The binder covers a surface of the antitoxin HicB where exposed strands, bearing tryptophan, histidine and leucine side chains, lie beside a helix with a patch of alanine and leucine. Acidic residues dot the rim.

Target sequence: MSTYTVTVTREADAWLAQCDQEPTAHTWAPTLVALRHAIIDAIILAADLPDDAVVDMRLTAGDDLGDDVVRAIELGNRRADLHAAQVALREDTLASVRDLLDAGYSVRDVAGAVGLSPGRVTQIA

Starting binder, a helical miniprotein of 77 residues: MSSEKDIMKAAVKLAKEGYTPENMKKFFDELEKLVKEYGLTEFAEKMLLFRLSNARKEGSISEEEYEEYVEKIKKLQ

Folding the sequences together gives this model.
């Protein structure tokens, strides 16, 4: 599902990350928020991606993390999956609306089919 | 741009090319330039020390080399 998986571990007061697919993408940070930014930068550099690439990655908990942190990481992954699904659904909806209007279906029939208001269908067109 | 990103870029390049003495010299030459111009943040220092520790654990550098390189980084302050 995600192109890159990142194993997260804890050492003393710091967080460590290593990308499974690009092992030279590994780094340190004092917080998990900073770690997310730093490991994304490391992946971009290791995989020779454009500086502004949107990196598709997910965190995976290493062995020594507390259960509450493991659950929080897993919850964050579920939230990211839902967001990605919402984006894909929006893109599919736009394409379907445009295709049906081009095929000659009425605005009201397209709206009823995809579950949008007729006004929203007209905005898409 | 961010000096931390430029330091990370140099460190990633080193890891991909290998920890040979020639590549270490190139890395430290670039690092010295970046640190002279922008300083060395705690993040960048800790990130470099972590990466060197990992290189030692993987056998890419010897324990003696590790100690030498750690000292060089700490002296860049």
């Amino acid at each position: 599902m995600s192109t890159y998986t990142v194993t997260v571990t804890r050492e003393a007061d710091a967080w460590l990350a290593q990308c499974d697919q690009e092992p030279t993408a590994h780094t340190w940070a004092p917080t998990l928020v900073a770690l997310r930014h730093a490991i994304i930068d490391a992946i971009i550099l290791a995989a020779d991606l454009p500086d502004d690439a949107v990196v598709d990655m997910r965190l995976t908990a290493g062995d020594d993390l507390g259960d509450d942190v493991v659950r929080a990481i897993e919850l964050g992954n579920r939230r990211a999956d839902l967001h990605a699904a919402q984006v894909a659904l929006r893109e599919d909806t736009l394409a379907s609306v445009r295709d049906l209007l081009d095929a000659g279906y009425s605005v009201r029939d397209v709206a009823g089919a995809v579950g949008l208001s007729p006004g929203r269908v007209t905005q898409i067109a | 741009m961010s000096s931390e990103k430029d330091i990370m870029k140099a460190a990633v390049k080193l890891a991909k090319e290998g920890y040979t003495p020639e590549n270490m010299k190139k890395f430290f030459d670039e690092l010295e330039k970046l640190v002279k111009e922008y300083g060395l943040t705690e993040f960048a220092e800790k990130m470099l020390l972590f990466r060197l520790s990992n290189a030692r654990k993987e056998g890419s550098i010897s324990e003696e080399e590790y100690e030498e390189y750690v000292e060089k980084i700490k002296k860049l302050q």

All structures and binding effects here are computed predictions, not experimental measurements. Each design makes swaps in the binder, working from the current lead, which at first is the starting sequence.

What happens with Ala15 to Leu and Met47 to Leu? Ala15 rests against target Thr24, while Met47 grazes target Thr27 and Trp28.

Result: The predicted effect is strongly negative, and no reliable binding pose emerges. Leucine may crowd target Thr24, though either swap could be responsible.

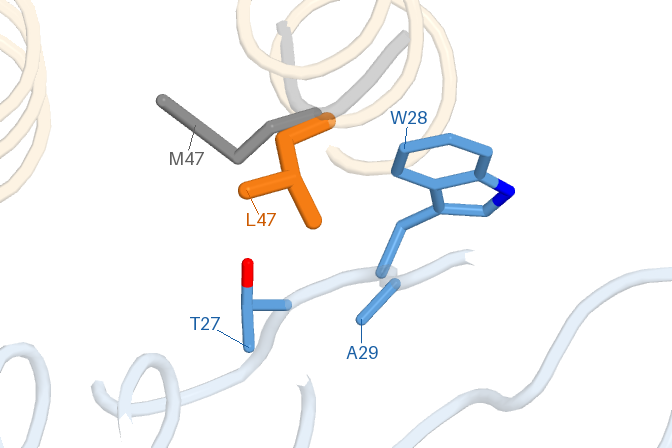
Met47 to Leu, overlaid on the earlier pose, with the old side chain gray, the new one orange and target Thr27, Trp28 and Ala29 blue. These views use one predicted model apiece and draw its polar contacts as dashes; a bond that most other predictions lack is treated as absent in the text.

How do Lys5 to Leu and Phe43 to Leu fare? Lys5, on helix 1, forms a salt bridge with target Asp41; Phe43, on helix 3, lies against target Trp28 and Ala38.

Result: The pair is expected to hurt badly, leaving the binder's placement uncertain. Losing the charge pair, the aromatic ring or both could explain it.

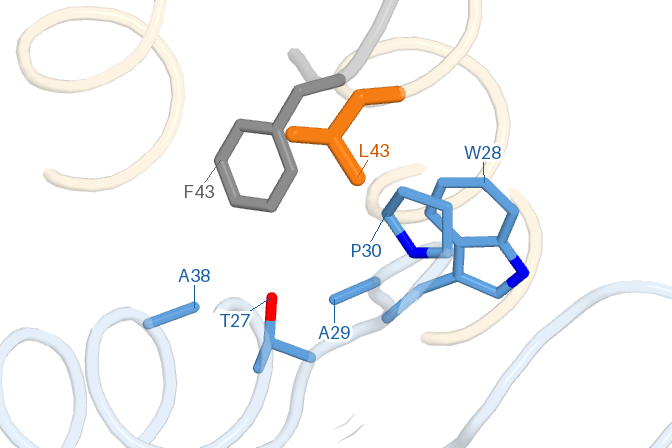
Phe43 to Leu near target Trp28 and Ala38.

What does Phe43 to Lys do alone, replacing the ring beside target Trp28 and Ala38?

Result: It is predicted to be highly deleterious, with no convincing complex. A charged, flexible chain probably suits this nonpolar spot poorly.

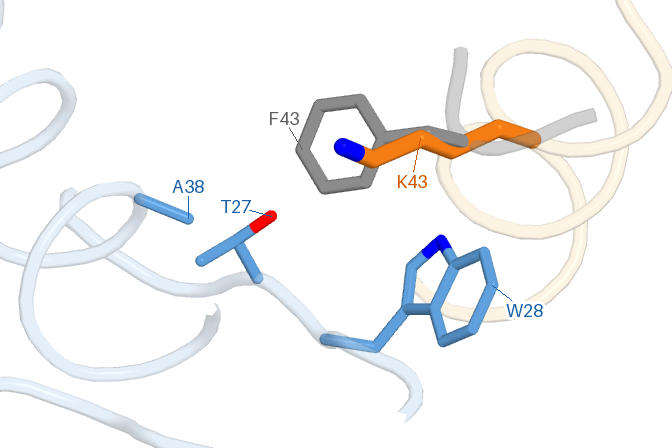
Phe43 to Lys with target Thr27, Trp28 and Ala38.

What about Ala15 to Ser, where helix 1 meets target Thr24?

Result: This swap is expected to help, and the design becomes the current lead. Ser15 still touches target Thr24, while binder Asn54 eases away from target His26. A small hydroxyl may suit the polar threonine, but the contacts do not explain the gain.

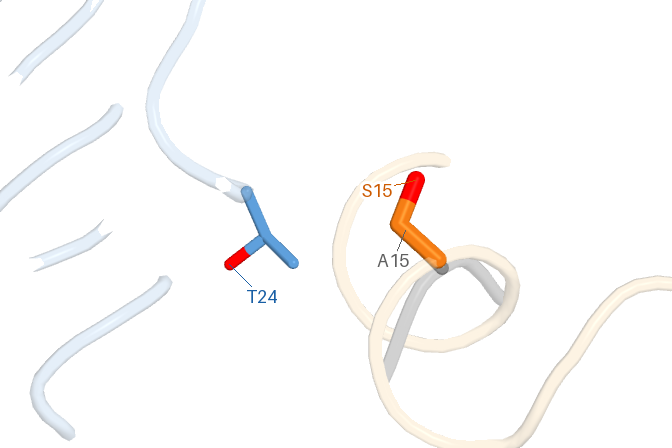
Ala15 to Ser beside target Thr24.

What follows from Met8 to Lys, Gly18 to Ser and Asn54 to Phe? Met8 covers target Asp41, Ala42 and Leu45, loop residue Gly18 has no lasting target contact, and Asn54 skims target His26.

Result: The predicted effect is very negative, and the binder finds no definite position. Placing a charge against the target's nonpolar patch is one plausible cause.

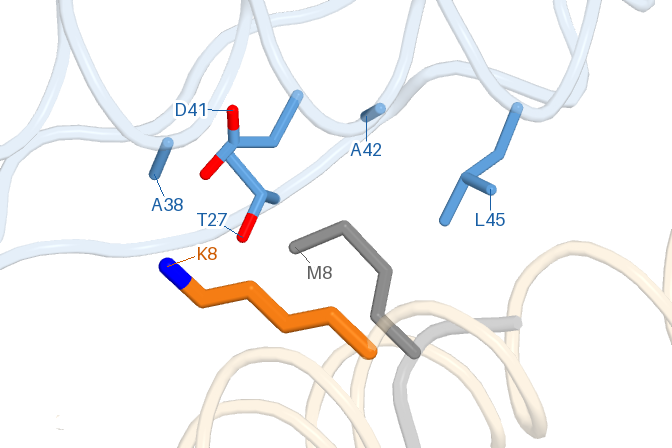
Met8 to Lys near target Asp41, Ala42 and Leu45.

How does the current lead respond to Val12 to Lys and Glu58 to Phe? Val12 sits against target Leu45 and Ala46; Glu58 makes no consistent target contact.

Result: These swaps are expected to hurt greatly, and no dependable pose appears. Burying lysine's charge seems the likelier culprit, though it is not tested alone.

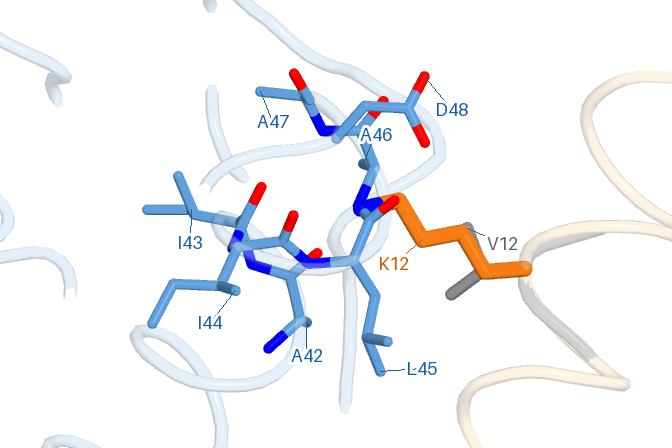
Val12 to Lys, overlaid on the earlier pose, near target Leu45 and Ala46.

What if Met8 to Glu, Phe50 to Ile and Arg51 to Phe come together? Met8 meets target Asp41, Ala42 and Leu45. Phe50 spans target Leu16, His26, Thr27 and Trp28, and Arg51 hydrogen bonds to the target backbone at Thr24 and His26.

Result: The combination is predicted to be severely deleterious, with the complex unresolved. Glutamate may repel target Asp41, and phenylalanine's side chain cannot supply arginine's hydrogen bonds.

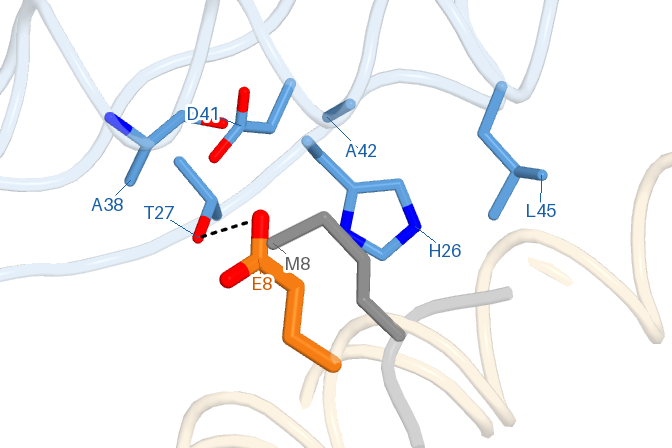
Met8 to Glu near target Asp41, Ala42 and Leu45.

And Val12 to Leu, Phe50 to Met and Arg51 to Lys? Val12 touches target Leu45 and Ala46, Phe50 lies across the target's strands, and Arg51 bonds to its backbone.

Result: A large negative effect is predicted, without a trustworthy pose. Each swap keeps its nonpolar or positive character, so shape probably matters at one or more of these positions.

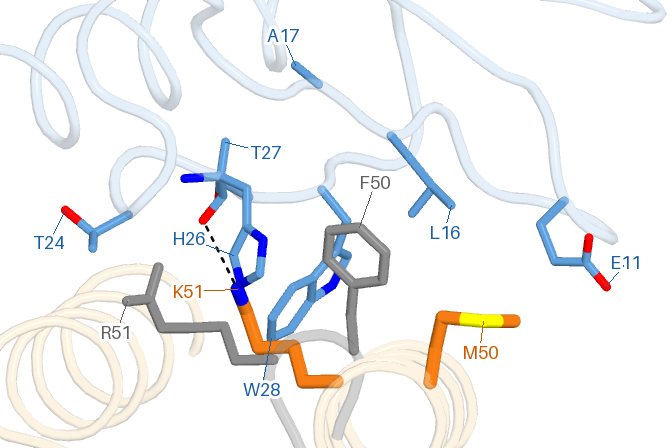
Phe50 to Met and Arg51 to Lys near target Leu16, Thr24, His26 and Trp28.

What comes of Val12 to Ile, Leu34 to Ile and Asn54 to Arg? Val12 contacts target Leu45 and Ala46, Leu34 on helix 2 has no regular target partner, and Asn54 only brushes target His26.

Result: The predicted effect is positive, and all three swaps carry forward. Ile12 adds target Ala42, while Arg54 hydrogen bonds to target Gln18 and leans on His26. Binder Lys16 settles against target Ala46 but loses its salt bridge to Asp48. Fuller packing and a longer polar reach may both contribute.

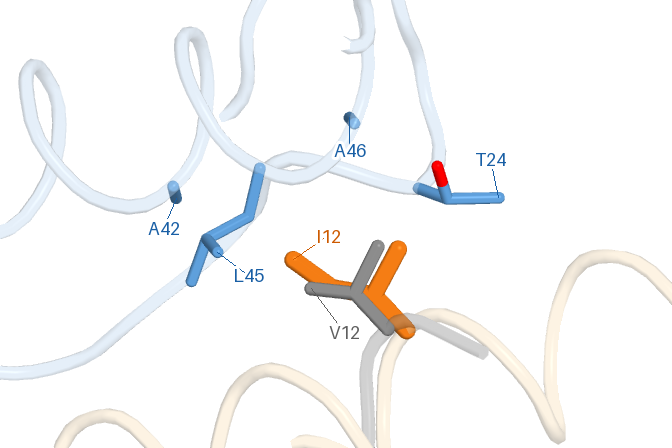
Val12 to Ile with target Thr24, Ala42, Leu45 and Ala46.

How does Ile12 to Ser fare, at the contact with target Ala42, Leu45 and Ala46?

Result: On its own it is expected to hurt substantially, and the binder's location becomes unclear. Serine is probably too small and polar to cover this patch.

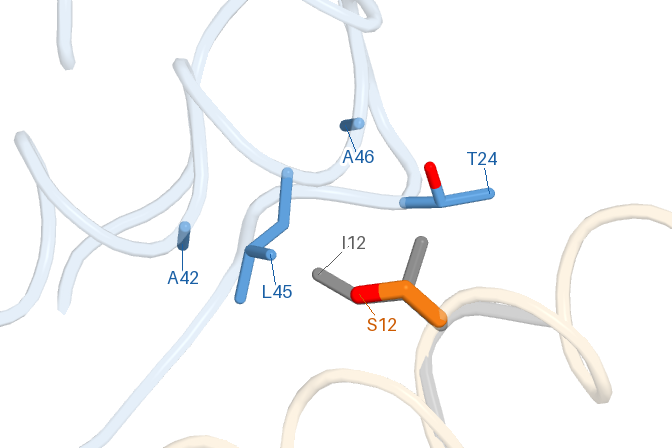
Ile12 to Ser, overlaid on the earlier pose, near target Ala42, Leu45 and Ala46.

What does Lys16 to Phe do? Lys16, on helix 1, touches target Thr24 and Ala46 and hydrogen bonds to the latter's backbone.

Result: The swap is predicted to be strongly deleterious and yields no reliable arrangement. The ring cannot make that hydrogen bond and may fit poorly beside the target's acidic loops.

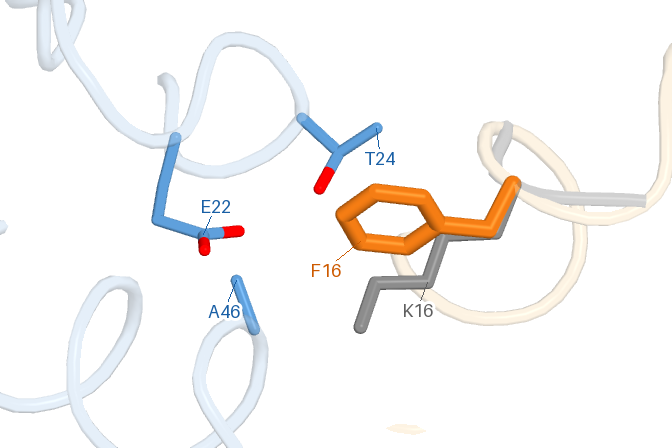
Lys16 to Phe, overlaid on the earlier pose, with target Glu22, Thr24 and Ala46.

What about Lys5 to Ala, Glu42 to Asp and Phe50 to Leu? Lys5 pairs with target Asp41, Glu42 grazes target Trp28, and Phe50 covers target Leu16, His26 and Thr27.

Result: The predicted effect is sharply negative. Ala5 merely brushes target Leu45, Asp42 still grazes target Trp28, and Leu50 keeps only target Thr27. Binder Arg54 shifts its hydrogen bond from target Gln18 to His26, binder Met8 leaves target Asp41, and binder Phe43 gains a backbone hydrogen bond to target Trp28. The lost salt bridge and thinner strand coverage likely outweigh that addition.

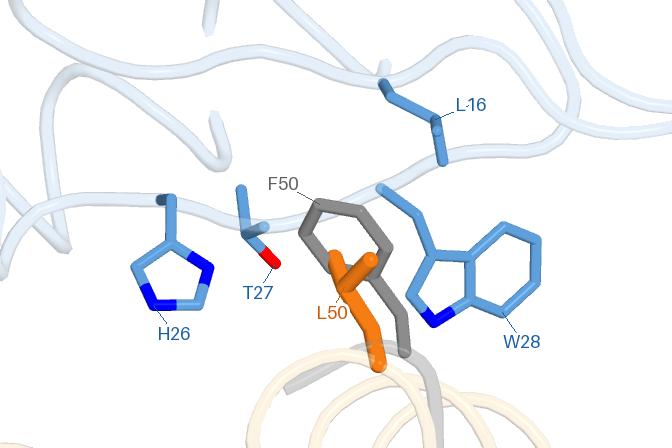
Phe50 to Leu with target Leu16, His26, Thr27 and Trp28.

What happens with Met1 to Lys, Met8 to Asn and Phe43 to Ile? Met1 scarcely reaches target Asp51, Met8 lies on target Asp41, Ala42 and Leu45, and Phe43 meets target Trp28 and Ala38.

Result: Together they are expected to hurt severely, with no settled pose. A shorter, polar residue at 8 and the missing ring at 43 could each weaken nonpolar packing.

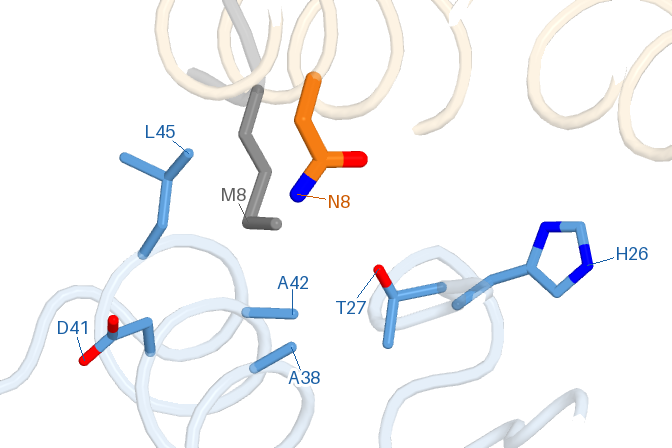
Met8 to Asn near target Asp41, Ala42 and Leu45.

How do Ile12 to Phe, Ser15 to Phe and Lys46 to Ile work out? Ile12 faces target Ala42, Leu45 and Ala46, Ser15 touches target Thr24, and Lys46 lies along target Trp28.

Result: This set is predicted to be very deleterious, and no credible complex forms. Two bulky rings on helix 1 may hold the binder off the surface, though the swap at 46 could also matter.

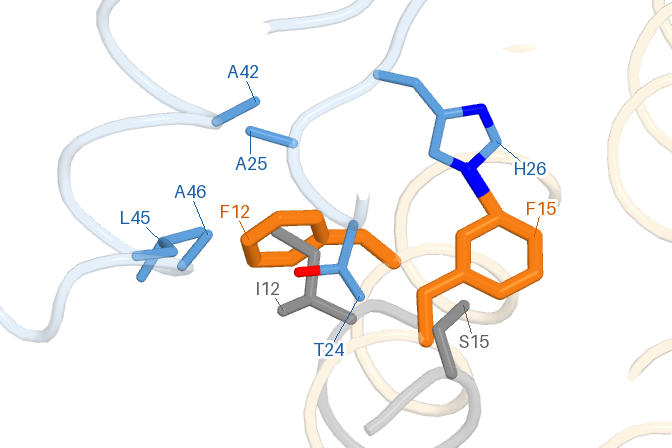
Ile12 to Phe and Ser15 to Phe near target Thr24, Ala42, Leu45 and Ala46.

What follows from Glu4 to Asp and Ser15 to Ala? Glu4 has no persistent target contact, and Ser15 sits against target Thr24.

Result: The pair is predicted to be beneficial and joins the current lead. Ala15 keeps target Thr24, and Asp4 stays unengaged. Binder Phe43 gains a backbone hydrogen bond to target Trp28, while binder Met8 loses target Asp41. Since serine is favored earlier, the gain may reflect Asp4 or the intervening swaps; the contacts do not settle it.

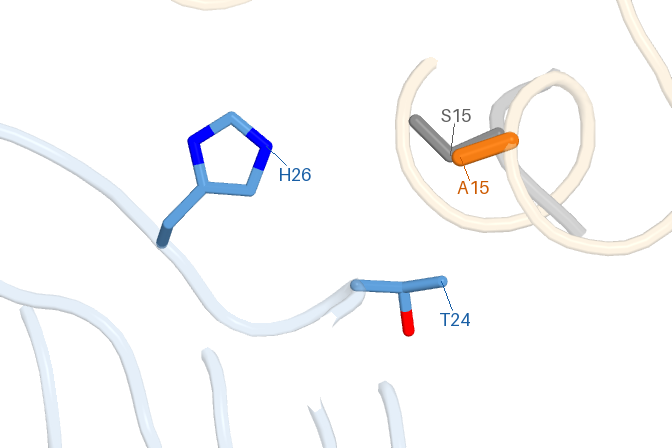
Ser15 to Ala with target Thr24 and His26.

And Ile12 to Lys with Arg54 to Phe? Ile12 now nestles among target Thr24, Ala42, Leu45 and Ala46; Arg54 bonds to target Gln18 and rests on His26.

Result: A strongly negative effect is predicted, with the pose in doubt. Lysine at 12 again suggests a buried charge, and phenylalanine cannot keep the hydrogen bond.

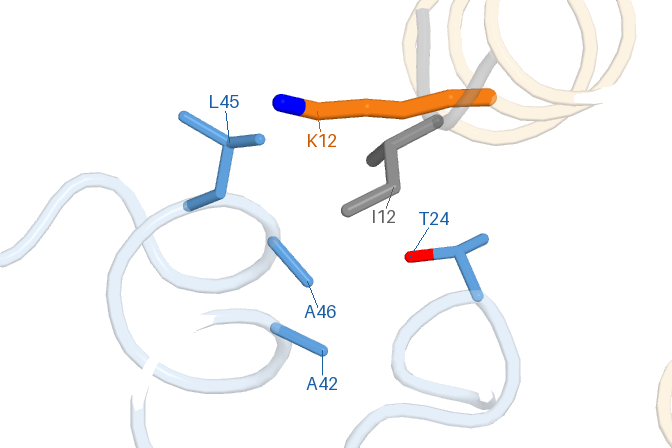
Ile12 to Lys with target Thr24, Ala42, Leu45 and Ala46.

What does Phe50 to Trp do, where the ring now touches target Glu11, Ala14, Leu16 and Trp28?

Result: It is predicted to be roughly neutral, so the current lead keeps Phe50. Trp50 retains target Glu11, Leu16 and Trp28 but not Ala14, suggesting that either aromatic ring can cover these strands.

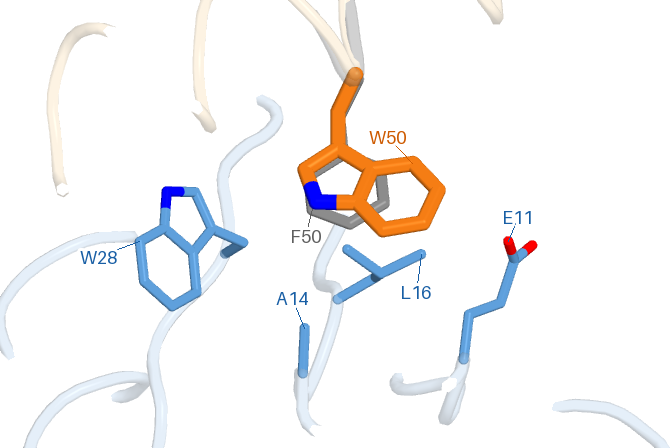
Phe50 to Trp with target Glu11, Ala14, Leu16 and Trp28.

The best design overall carries Glu4 to Asp, Val12 to Ile, Leu34 to Ile and Asn54 to Arg. Together these are expected to help greatly relative to the start, and the interface is modelled with confidence.

Its sequence: MSSDKDIMKAAIKLAKEGYTPENMKKFFDELEKIVKEYGLTEFAEKMLLFRLSRARKEGSISEEEYEEYVEKIKKLQ

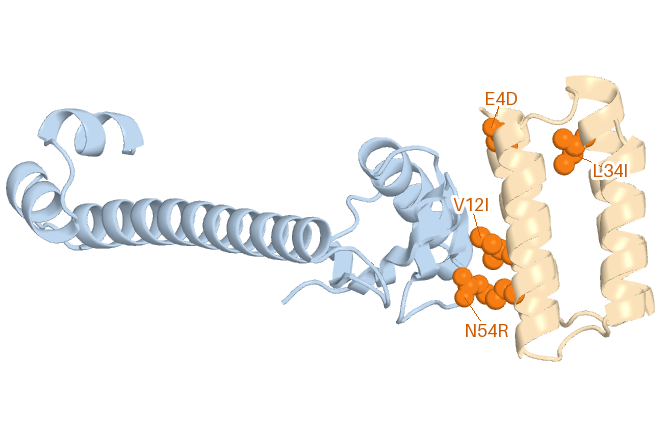
The final complex, with the target pale blue, the binder pale orange and side chains that differ from the start as orange spheres.

What does HicB want from a binder? On helix 1, the predictions favor nonpolar Met8 and Ile12 over target Ala42, Leu45 and Ala46, with a small alanine or serine at 15 beside target Thr24. Lysines flank them: binder Lys5 pairs with target Asp41, and binder Lys16 bonds to the backbone of target Ala46.

On helix 3, they favor Phe43 against target Trp28 and Ala38, and phenylalanine or tryptophan at 50 across the strands. Long, positive side chains complete the modelled interface, with binder Lys46 reaching target Asp13, binder Arg51 the target backbone, and binder Arg54 target Gln18.

The clearest things to avoid, from single swaps, are serine at 12, phenylalanine at 16 and lysine at 43. Combined swaps argue less directly against polar or charged residues at 8, charge at 12, bulk at 12 or 15, and giving up the ring at 50 or the arginine at 51.